# Tuning a minibinder against a plant ACT-like domain protein

The target is a plant bHLH transcription factor ACT-like domain-containing protein from fabids; the sequence used may be a single domain of it. Its binding site combines an exposed β-strand edge with neighboring helices.

Target sequence: MACKVQKRVSLRRRLHILRFLTNSNYNKLKVALENVKREYENLIATRRDYIRLLDNNVNDNKDVKIVKISEGTFMVKVTCEKGGGKLVAILEAFEEICVNVEEAKVSCENEFSMEAIIVSEDQSLDVTYVTEVILKAIEK

Starting minibinder, 63 residues: MKTTIIQVLDDDGEVLIEAEIEQDDDGSKVTVTYRQRSPSRAPSPAARIARQVFWAILDEYLQ

The predicted pose of the binder on its target:
């Protein structure tokens, strides 16, 4: 594997650079990530079965607001309880519906808060559907 | 206050995804500013894996 460009990334101060595509540890990281993802999906499937059987009302504090800015572009505000991999869940849900996050600001102090600008290639995507996708992603 | 910047680079060394992570001195508040370049083509399997690892790293900061 050859990296054609050996320039340092222009951001120098306290920079943590991830070069997963070009280093010798790529295959190790790939296998490790795939194993963790598979085990996580198995656990989620098991929990999903139990949650389907129980009425879970602990998520009453969840808040999702979406405004359409232009065709295929939305502004999203999500607020919910901390923990449980909320950021990853939301980003994976967006990927599954072919939505790209251009910018996001996430803060976590007492609760999880995310503000994002998202762009969809499918310009027929409606606010109600995206809202349901996000709500399902932050569920539990 | 501590500031950490992490990036995912493409094969040409251009930034695909960047996150700036700011942590208060006592670690009580974490703020992440996330930016992603619009892809010009479908991401490779390697790029998708790198993105998922990148997201997992951000999630660790937000615990």

Every structure and outcome here reflects a computed view of the interface, not a laboratory measurement.

At the start, the binder's third strand paired with the target backbone from Glu102 to Cys108, while its helix lay against target residues including Phe20, Leu87, Leu91 and Glu95. Each variant was built on and compared with the best design so far, the incumbent. Its changes were carried forward only if it took the incumbent's place.

## The paired strand and the helix beside it

Thr4→Ser/Tyr34→Ile/Val53→Phe on the binder brought predicted binding down against the starting design. Ile34 kept the backbone hydrogen bond to target Ala104 but lacked tyrosine's packing on target Val101. In the helix, Phe53 lost valine's contacts with target Phe20 and Leu33. Position 4 had no lasting contact either way. The binder adopted a different pose, making the cause hard to assign.

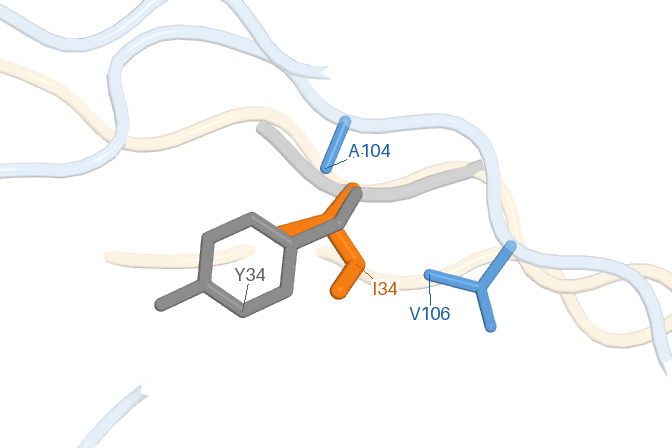
Tyr34→Ile near target Ala104 and Val106, with the old binder laid onto the new pose, the old side chain gray, the new one orange and target residues blue. Throughout, dashed lines are the polar contacts of just the one model drawn; only those that persist from model to model count as bonds in the text.

With Leu9→Asp/Thr31→Tyr/Thr33→Tyr in place, predicted binding fell sharply. In the first strand, Asp9 gave up leucine's packing on target Arg19. Tyr31 left target Lys105 for Ser107 and Glu109, while Tyr33 took over that lysine. The new contacts apparently could not make up for the old, including binder Ile49's lost contact with target Lys30.

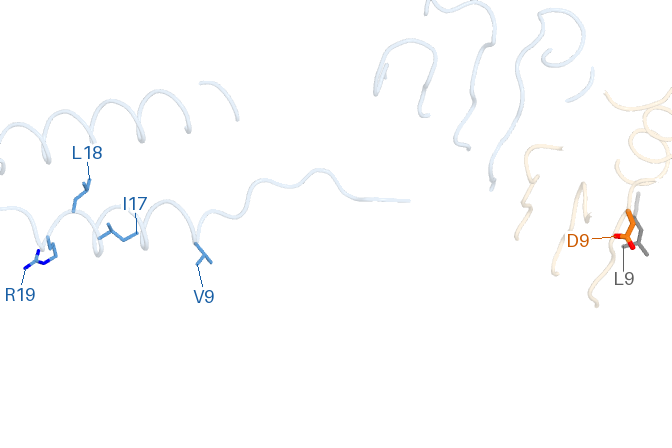
Leu9→Asp with target Val9, Ile17, Leu18 and Arg19.

Our model suggested that Val32→Tyr/Ala50→Phe greatly hindered recognition of the target. Val32 had paired with the backbone of target Val106, and Ala50 had rested on target Phe20. The variant could not be placed reliably, so crowding by the larger rings is only a guess.

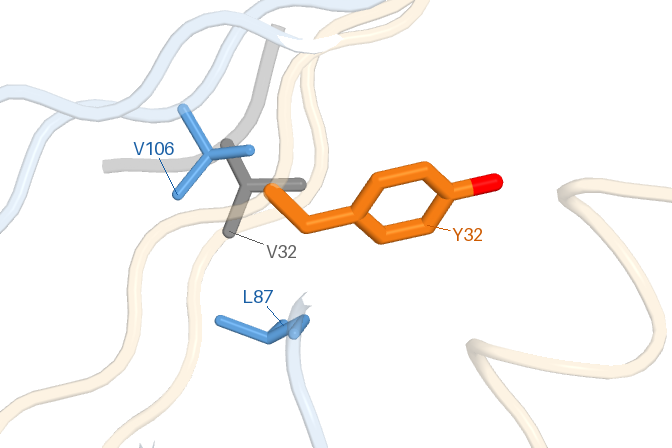
Val32→Tyr near target Leu87 and Val106, with the variant laid onto the earlier pose.

As long as Val32→Ile/Thr33→Ile/Asp59→Gln was included, the binder was expected to outbind the starting design, and this variant became the incumbent. Ile32 preserved the strand pairing, and Ile33 settled against target Lys105, which threonine had only grazed. In the helix, Gln59 kept the hydrogen bond to the backbone of target Leu87 and added one to Val88. Binder Ile6 and Ile57 also reached target Phe20. Extra nonpolar packing may have helped, but no change was tested alone.

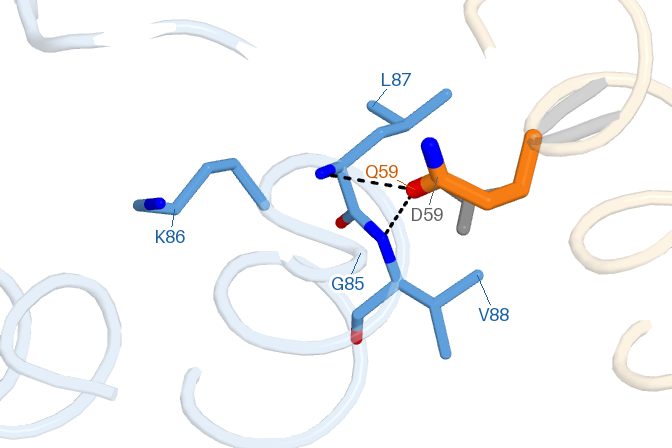
Asp59→Gln with target Gly85, Lys86, Leu87 and Val88, the old binder laid onto the new pose.

## The helix arginines, the loops and the strand ends

Arg48→Asn/Ile49→Asn/Arg51→Tyr sent predicted binding far below the incumbent's. Both helix arginines had formed salt bridges with target Glu95, and none of the new residues held a steady contact. Removing the positive charge facing that carboxylate was a likely cost.

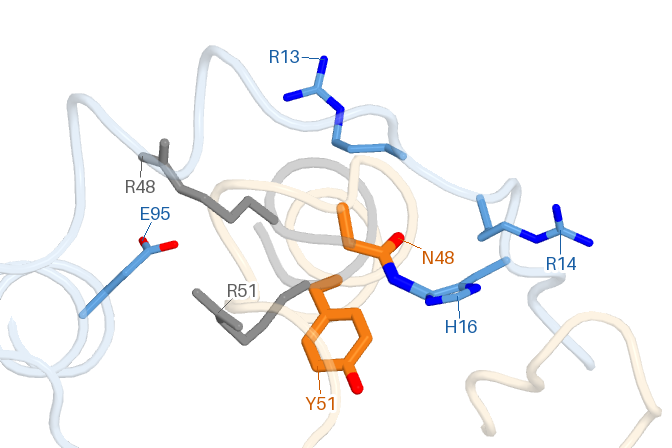
Arg48→Asn/Arg51→Tyr with target Arg13, Arg14, His16 and Glu95.

With Pro39→Ala/Leu62→Lys in place, computed binding dropped steeply. Pro39, in a loop, had touched target Asn100, and Leu62, near the binder's end, had nestled against target Leu87 and Val106. A charged lysine would plausibly suit that nonpolar patch poorly, but no trustworthy pose emerged to show it.

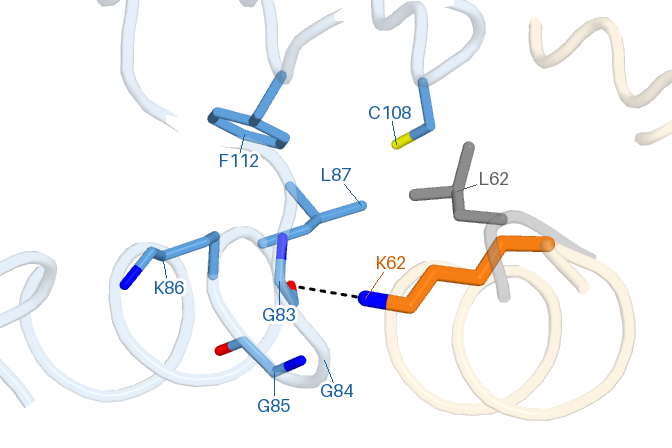
Leu62→Lys with target Gly83 through Leu87, Cys108 and Phe112.

The model indicated that Thr4→Ile/Thr31→Asn/Gln36→Ile severely weakened recognition. Position 4 lost target Phe20, and both position 31 and binder Ile33 came away from target Lys105. Ile36 kept the backbone bond to target Glu102 and added packing on Val101. Gaining a contact at one end of the strand perhaps could not offset loosening the other.

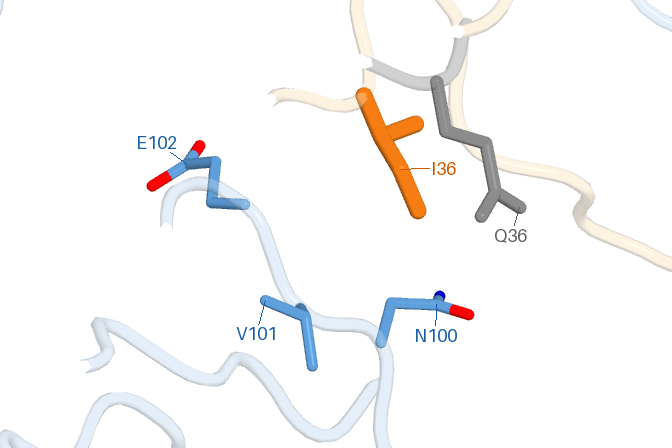
Gln36→Ile with target Asn100, Val101 and Glu102.

Carrying Gln7→Ser/Lys29→His/Arg51→Ala, the binder was predicted to underperform the incumbent. Position 7 remained marginal, and His29 lay against target Glu109 as lysine had. Ala51, however, could not bridge to target Glu95. That loss is a plausible cause, although the pose also moved, costing strand packing on target Ala104 and Lys105 while adding loop contacts.

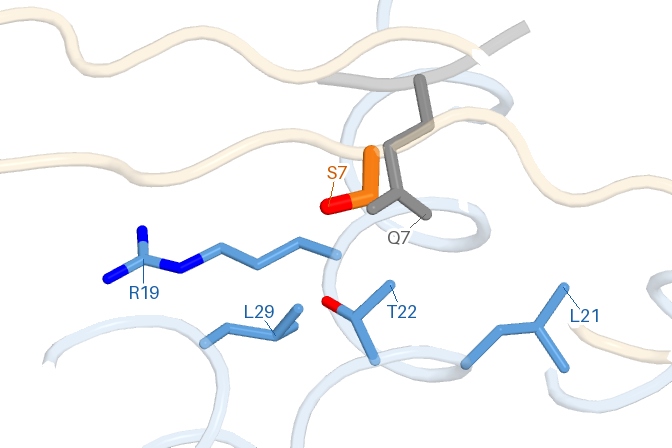
Gln7→Ser with target Arg19, Leu21, Thr22 and Leu29.

## The first strand and the periphery

Lys2→Phe/Thr4→Tyr/Glu22→Tyr left predicted binding about flat. Phe2 met target Arg14, Tyr4 moved from target Phe20 to His16, and position 22 stayed out of contact. Binder Thr3 gained backbone hydrogen bonds to target Arg14 and His16, while binder Pro39 lost target Asn100. Additional contacts did not by themselves make a better design.

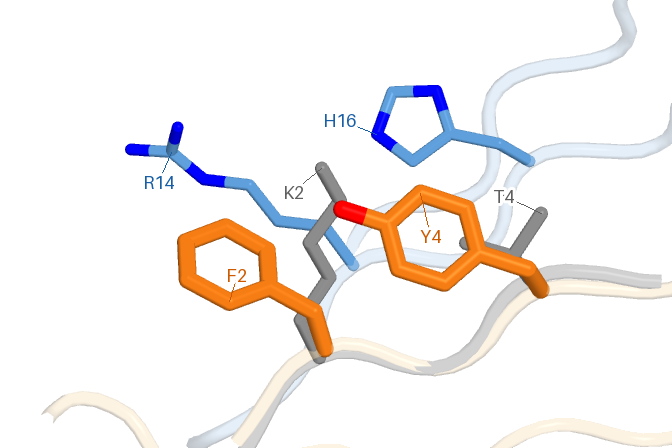
Lys2→Phe/Thr4→Tyr with target Arg14 and His16, the old binder laid onto the new pose.

With Thr3→Ile/Pro43→Met in place, predicted binding rose, and this variant became the incumbent. Direct contacts explain little: Ile3 only brushed target Ala2, and loop position 43 made no lasting contact before or after. The benefit may have come through the shifted pose, in which binder Arg35 reached target Glu103 and hydrogen bonds from binder Ser40 replaced Pro39's packing on target Asn100.

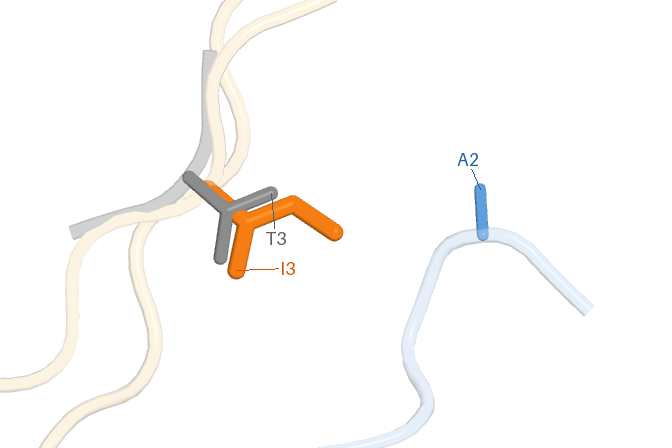
Thr3→Ile with target Ala2, the old binder laid onto the new pose.

## The helix face and the loop leading to it

Our model suggested that Ile5→Thr/Trp55→Arg hindered recognition. Trp55 had covered target Leu91 and Glu92; arginine retained only Leu91 and formed no salt bridge despite the nearby acids. Position 5 lost a faint touch on target Val5, and binder Tyr34 lost packing on target Ala104. A broad ring probably suits position 55 better than a charge.

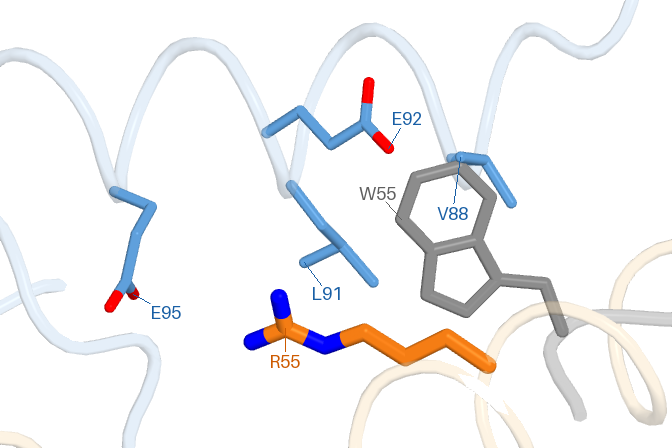
Trp55→Arg with target Val88, Leu91, Glu92 and Glu95.

With Arg48→His/Ala56→Glu included, the binder was expected to track the incumbent closely. The salt bridge from position 48 to target Glu95 faded to a light touch, and position 56 still only skimmed target Val88. That bridge seemed dispensable here, perhaps because binder Arg51 remained and Gln52 gained a hydrogen bond to target Glu92.

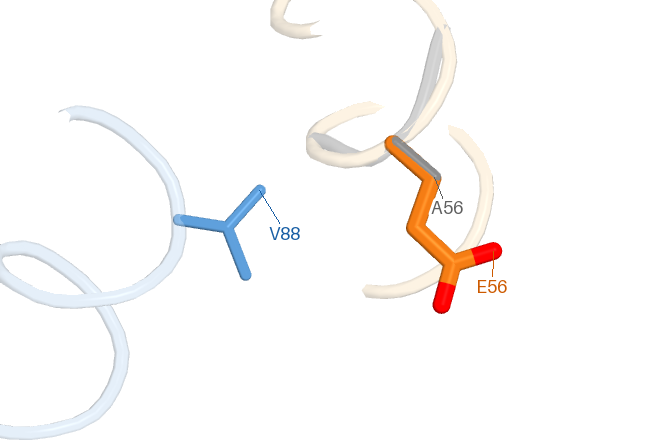
Ala56→Glu with target Val88, the old binder laid onto the new pose.

Ile3→Val/Glu20→Gln/Arg41→Val kept computed binding roughly even with the incumbent's. Val41 lost the loop's backbone hydrogen bond to target Glu121 but still leaned on that residue. Neither Val3 nor Gln20 engaged the target. Binder Ile33 and Arg35 also lost their packing, with no evident net cost.

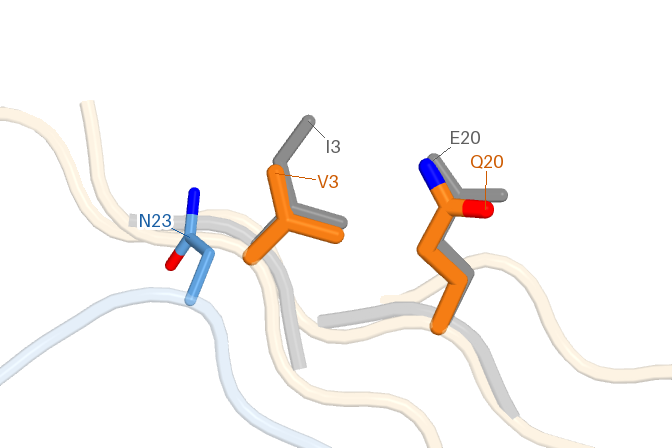
Ile3→Val/Glu20→Gln with target Asn23, the old binder laid onto the new pose.

With Lys29→Tyr/Trp55→Ile in place, predicted binding fell a long way. Tyr29 preserved the contact with target Glu109, while Ile55 met target Val88 and Leu91 but no longer Glu92. New backbone bonds from the first strand to target His16 did not rescue the variant. This again pointed to tryptophan's broad surface, without isolating it.

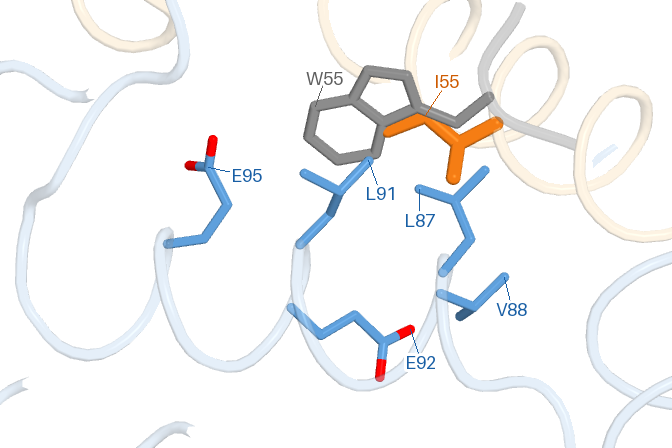
Trp55→Ile with target Leu87, Val88, Leu91, Glu92 and Glu95.

In the model, Arg41→Lys/Gln52→Leu/Phe54→Tyr strongly impaired recognition. Lys41 lost target Glu121 altogether, despite keeping the positive charge. Position 52 moved from target Leu33 to Glu95, setting a nonpolar leucine against a carboxylate. Either could have hurt, as could an effect within the binder at position 54, which had no steady target contact.

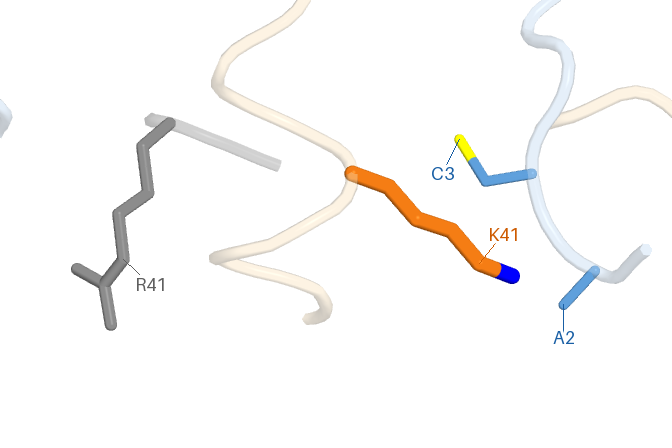
Arg41→Lys with target Ala2 and Cys3, the old binder laid onto the new pose.

## Side chains across the sheet and at the helix ends

A binder carrying Gln7→Asp/Gln36→Trp/Pro45→Asn was predicted to fall far short of the incumbent. Trp36 kept the backbone bond to target Glu102 and added packing there, Asp7 grazed target Leu18, and position 45 remained unengaged. Meanwhile, binder Ser40 lost its hydrogen bonds to target Asn100, and binder Trp55 lost target Glu92. Bulk at the strand's end may have displaced the adjoining loop.

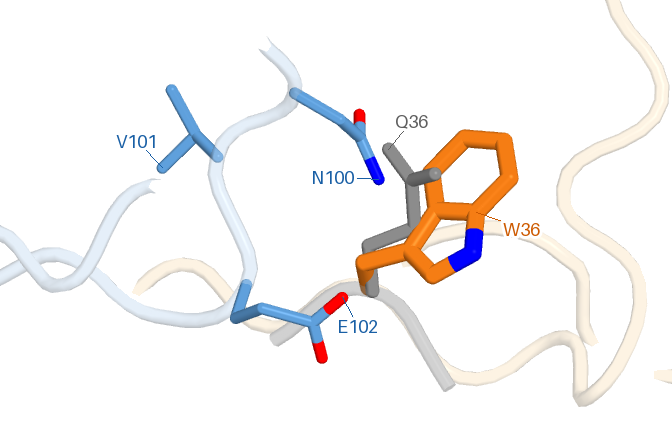
Gln36→Trp with target Asn100, Val101 and Glu102.

Ile33→Tyr/Arg41→Met/Gln59→Asp left predicted binding about level. Tyr33 still lay on target Lys105, and Met41 on target Glu121. Asp59 kept its packing on target Gly85 and Val88, but bonded to the backbone of Gly85 instead of Leu87 and Val88. Since restoring aspartate was tolerated here, glutamine cannot be assumed to have driven the earlier gain.

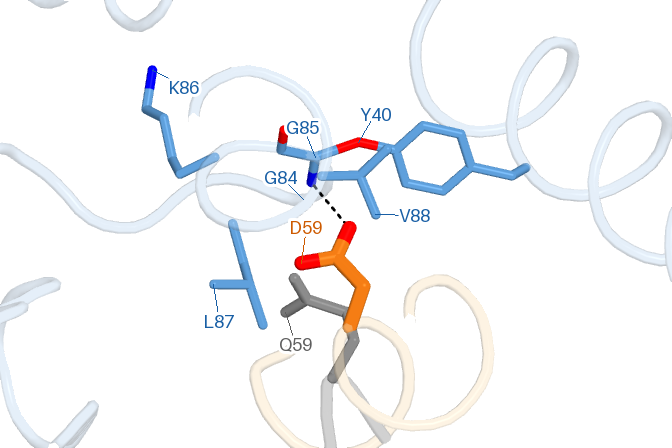
Gln59→Asp with target Tyr40 and Gly84 through Val88.

With Gln7→Glu/Ile33→Asp/Tyr34→Ala in place, modelled binding declined steeply. Position 7 stayed out of contact. Asp33 scarcely reached target Lys105 despite their opposite charges, and Ala34 kept its backbone bond but lost packing on target Val101 and Ala104. Binder Arg51's salt bridge also disappeared. Strand pairing appeared to need support from side-chain packing.

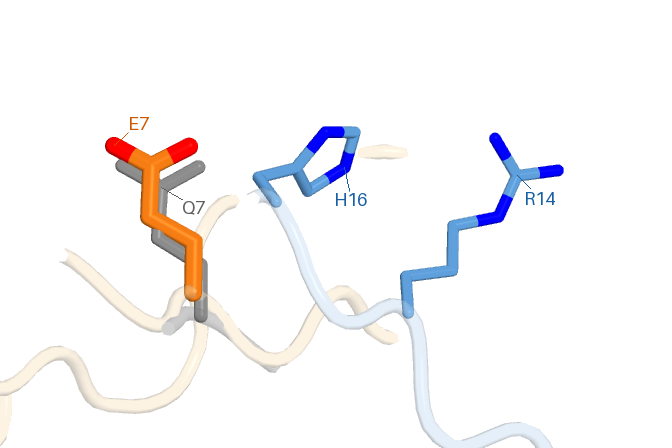
Gln7→Glu with target Arg14 and His16, the old binder laid onto the new pose.

Our model suggested that Leu9→Val/Ala46→Leu had little effect on recognition. Neither position had held a steady contact in the incumbent. Val9 now brushed target Arg14, and Leu46, early in the helix, rested on target Leu11 and Arg12. The contacts do not explain why this added packing brought no gain.

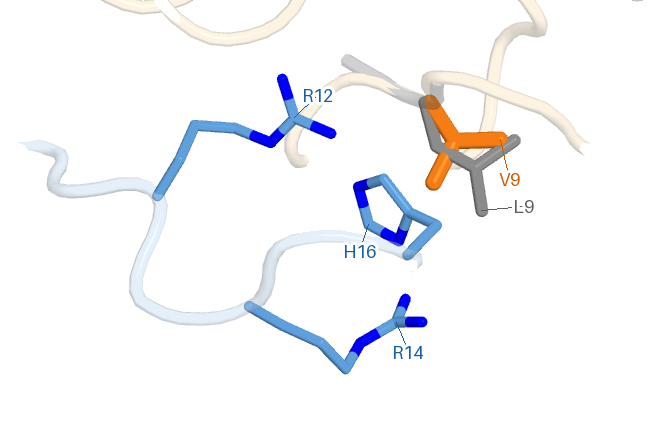
Leu9→Val with target Arg12, Arg14 and His16, the old binder laid onto the new pose.

## The whole interface

The best design combined Val32→Ile/Thr33→Ile/Asp59→Gln with Thr3→Ile/Pro43→Met. It was predicted to bind far better than the start, with a confidently modelled interface.

Final sequence: MKITIIQVLDDDGEVLIEAEIEQDDDGSKVTIIYRQRSPSRAMSPAARIARQVFWAILQEYLQ

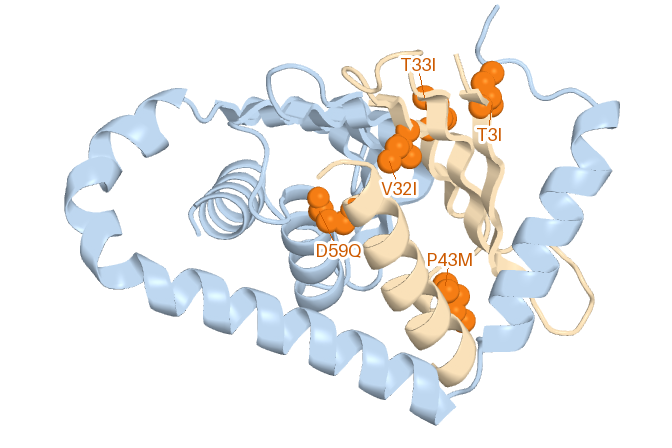
The final complex, with the target pale blue, the binder pale orange and side chains that differ from the start as orange spheres.

The predictions favored a binder strand whose positions 30, 32, 34 and 36 paired with the target's strand edge. Its side chains seemed to matter too: Tyr34 over target Val101 and Ala104, Thr31 and an isoleucine or tyrosine at 33 against target Lys105, and glutamine rather than a bulky nonpolar residue at 36. In the following loop, the best design had Ser40 bonded to target Asn100, and position 41 tolerated arginine, valine or methionine, each touching target Glu121.

Along the binder's helix and tail, they favored a positive Arg51 facing target Glu95, a broad aromatic Trp55 over target Leu91 and Glu92, a polar residue at 59 bonding to the backbone around target Gly85 to Val88, and a nonpolar Leu62 against target Leu87 and Val106.

Because changes always came in groups, these assignments remain inferences. On that footing, the predictions argued against large rings at binder positions 32 and 50 together, a charge at 62, aspartate at 33, and giving up Tyr34, Arg51 or Trp55, even when new contacts appeared elsewhere.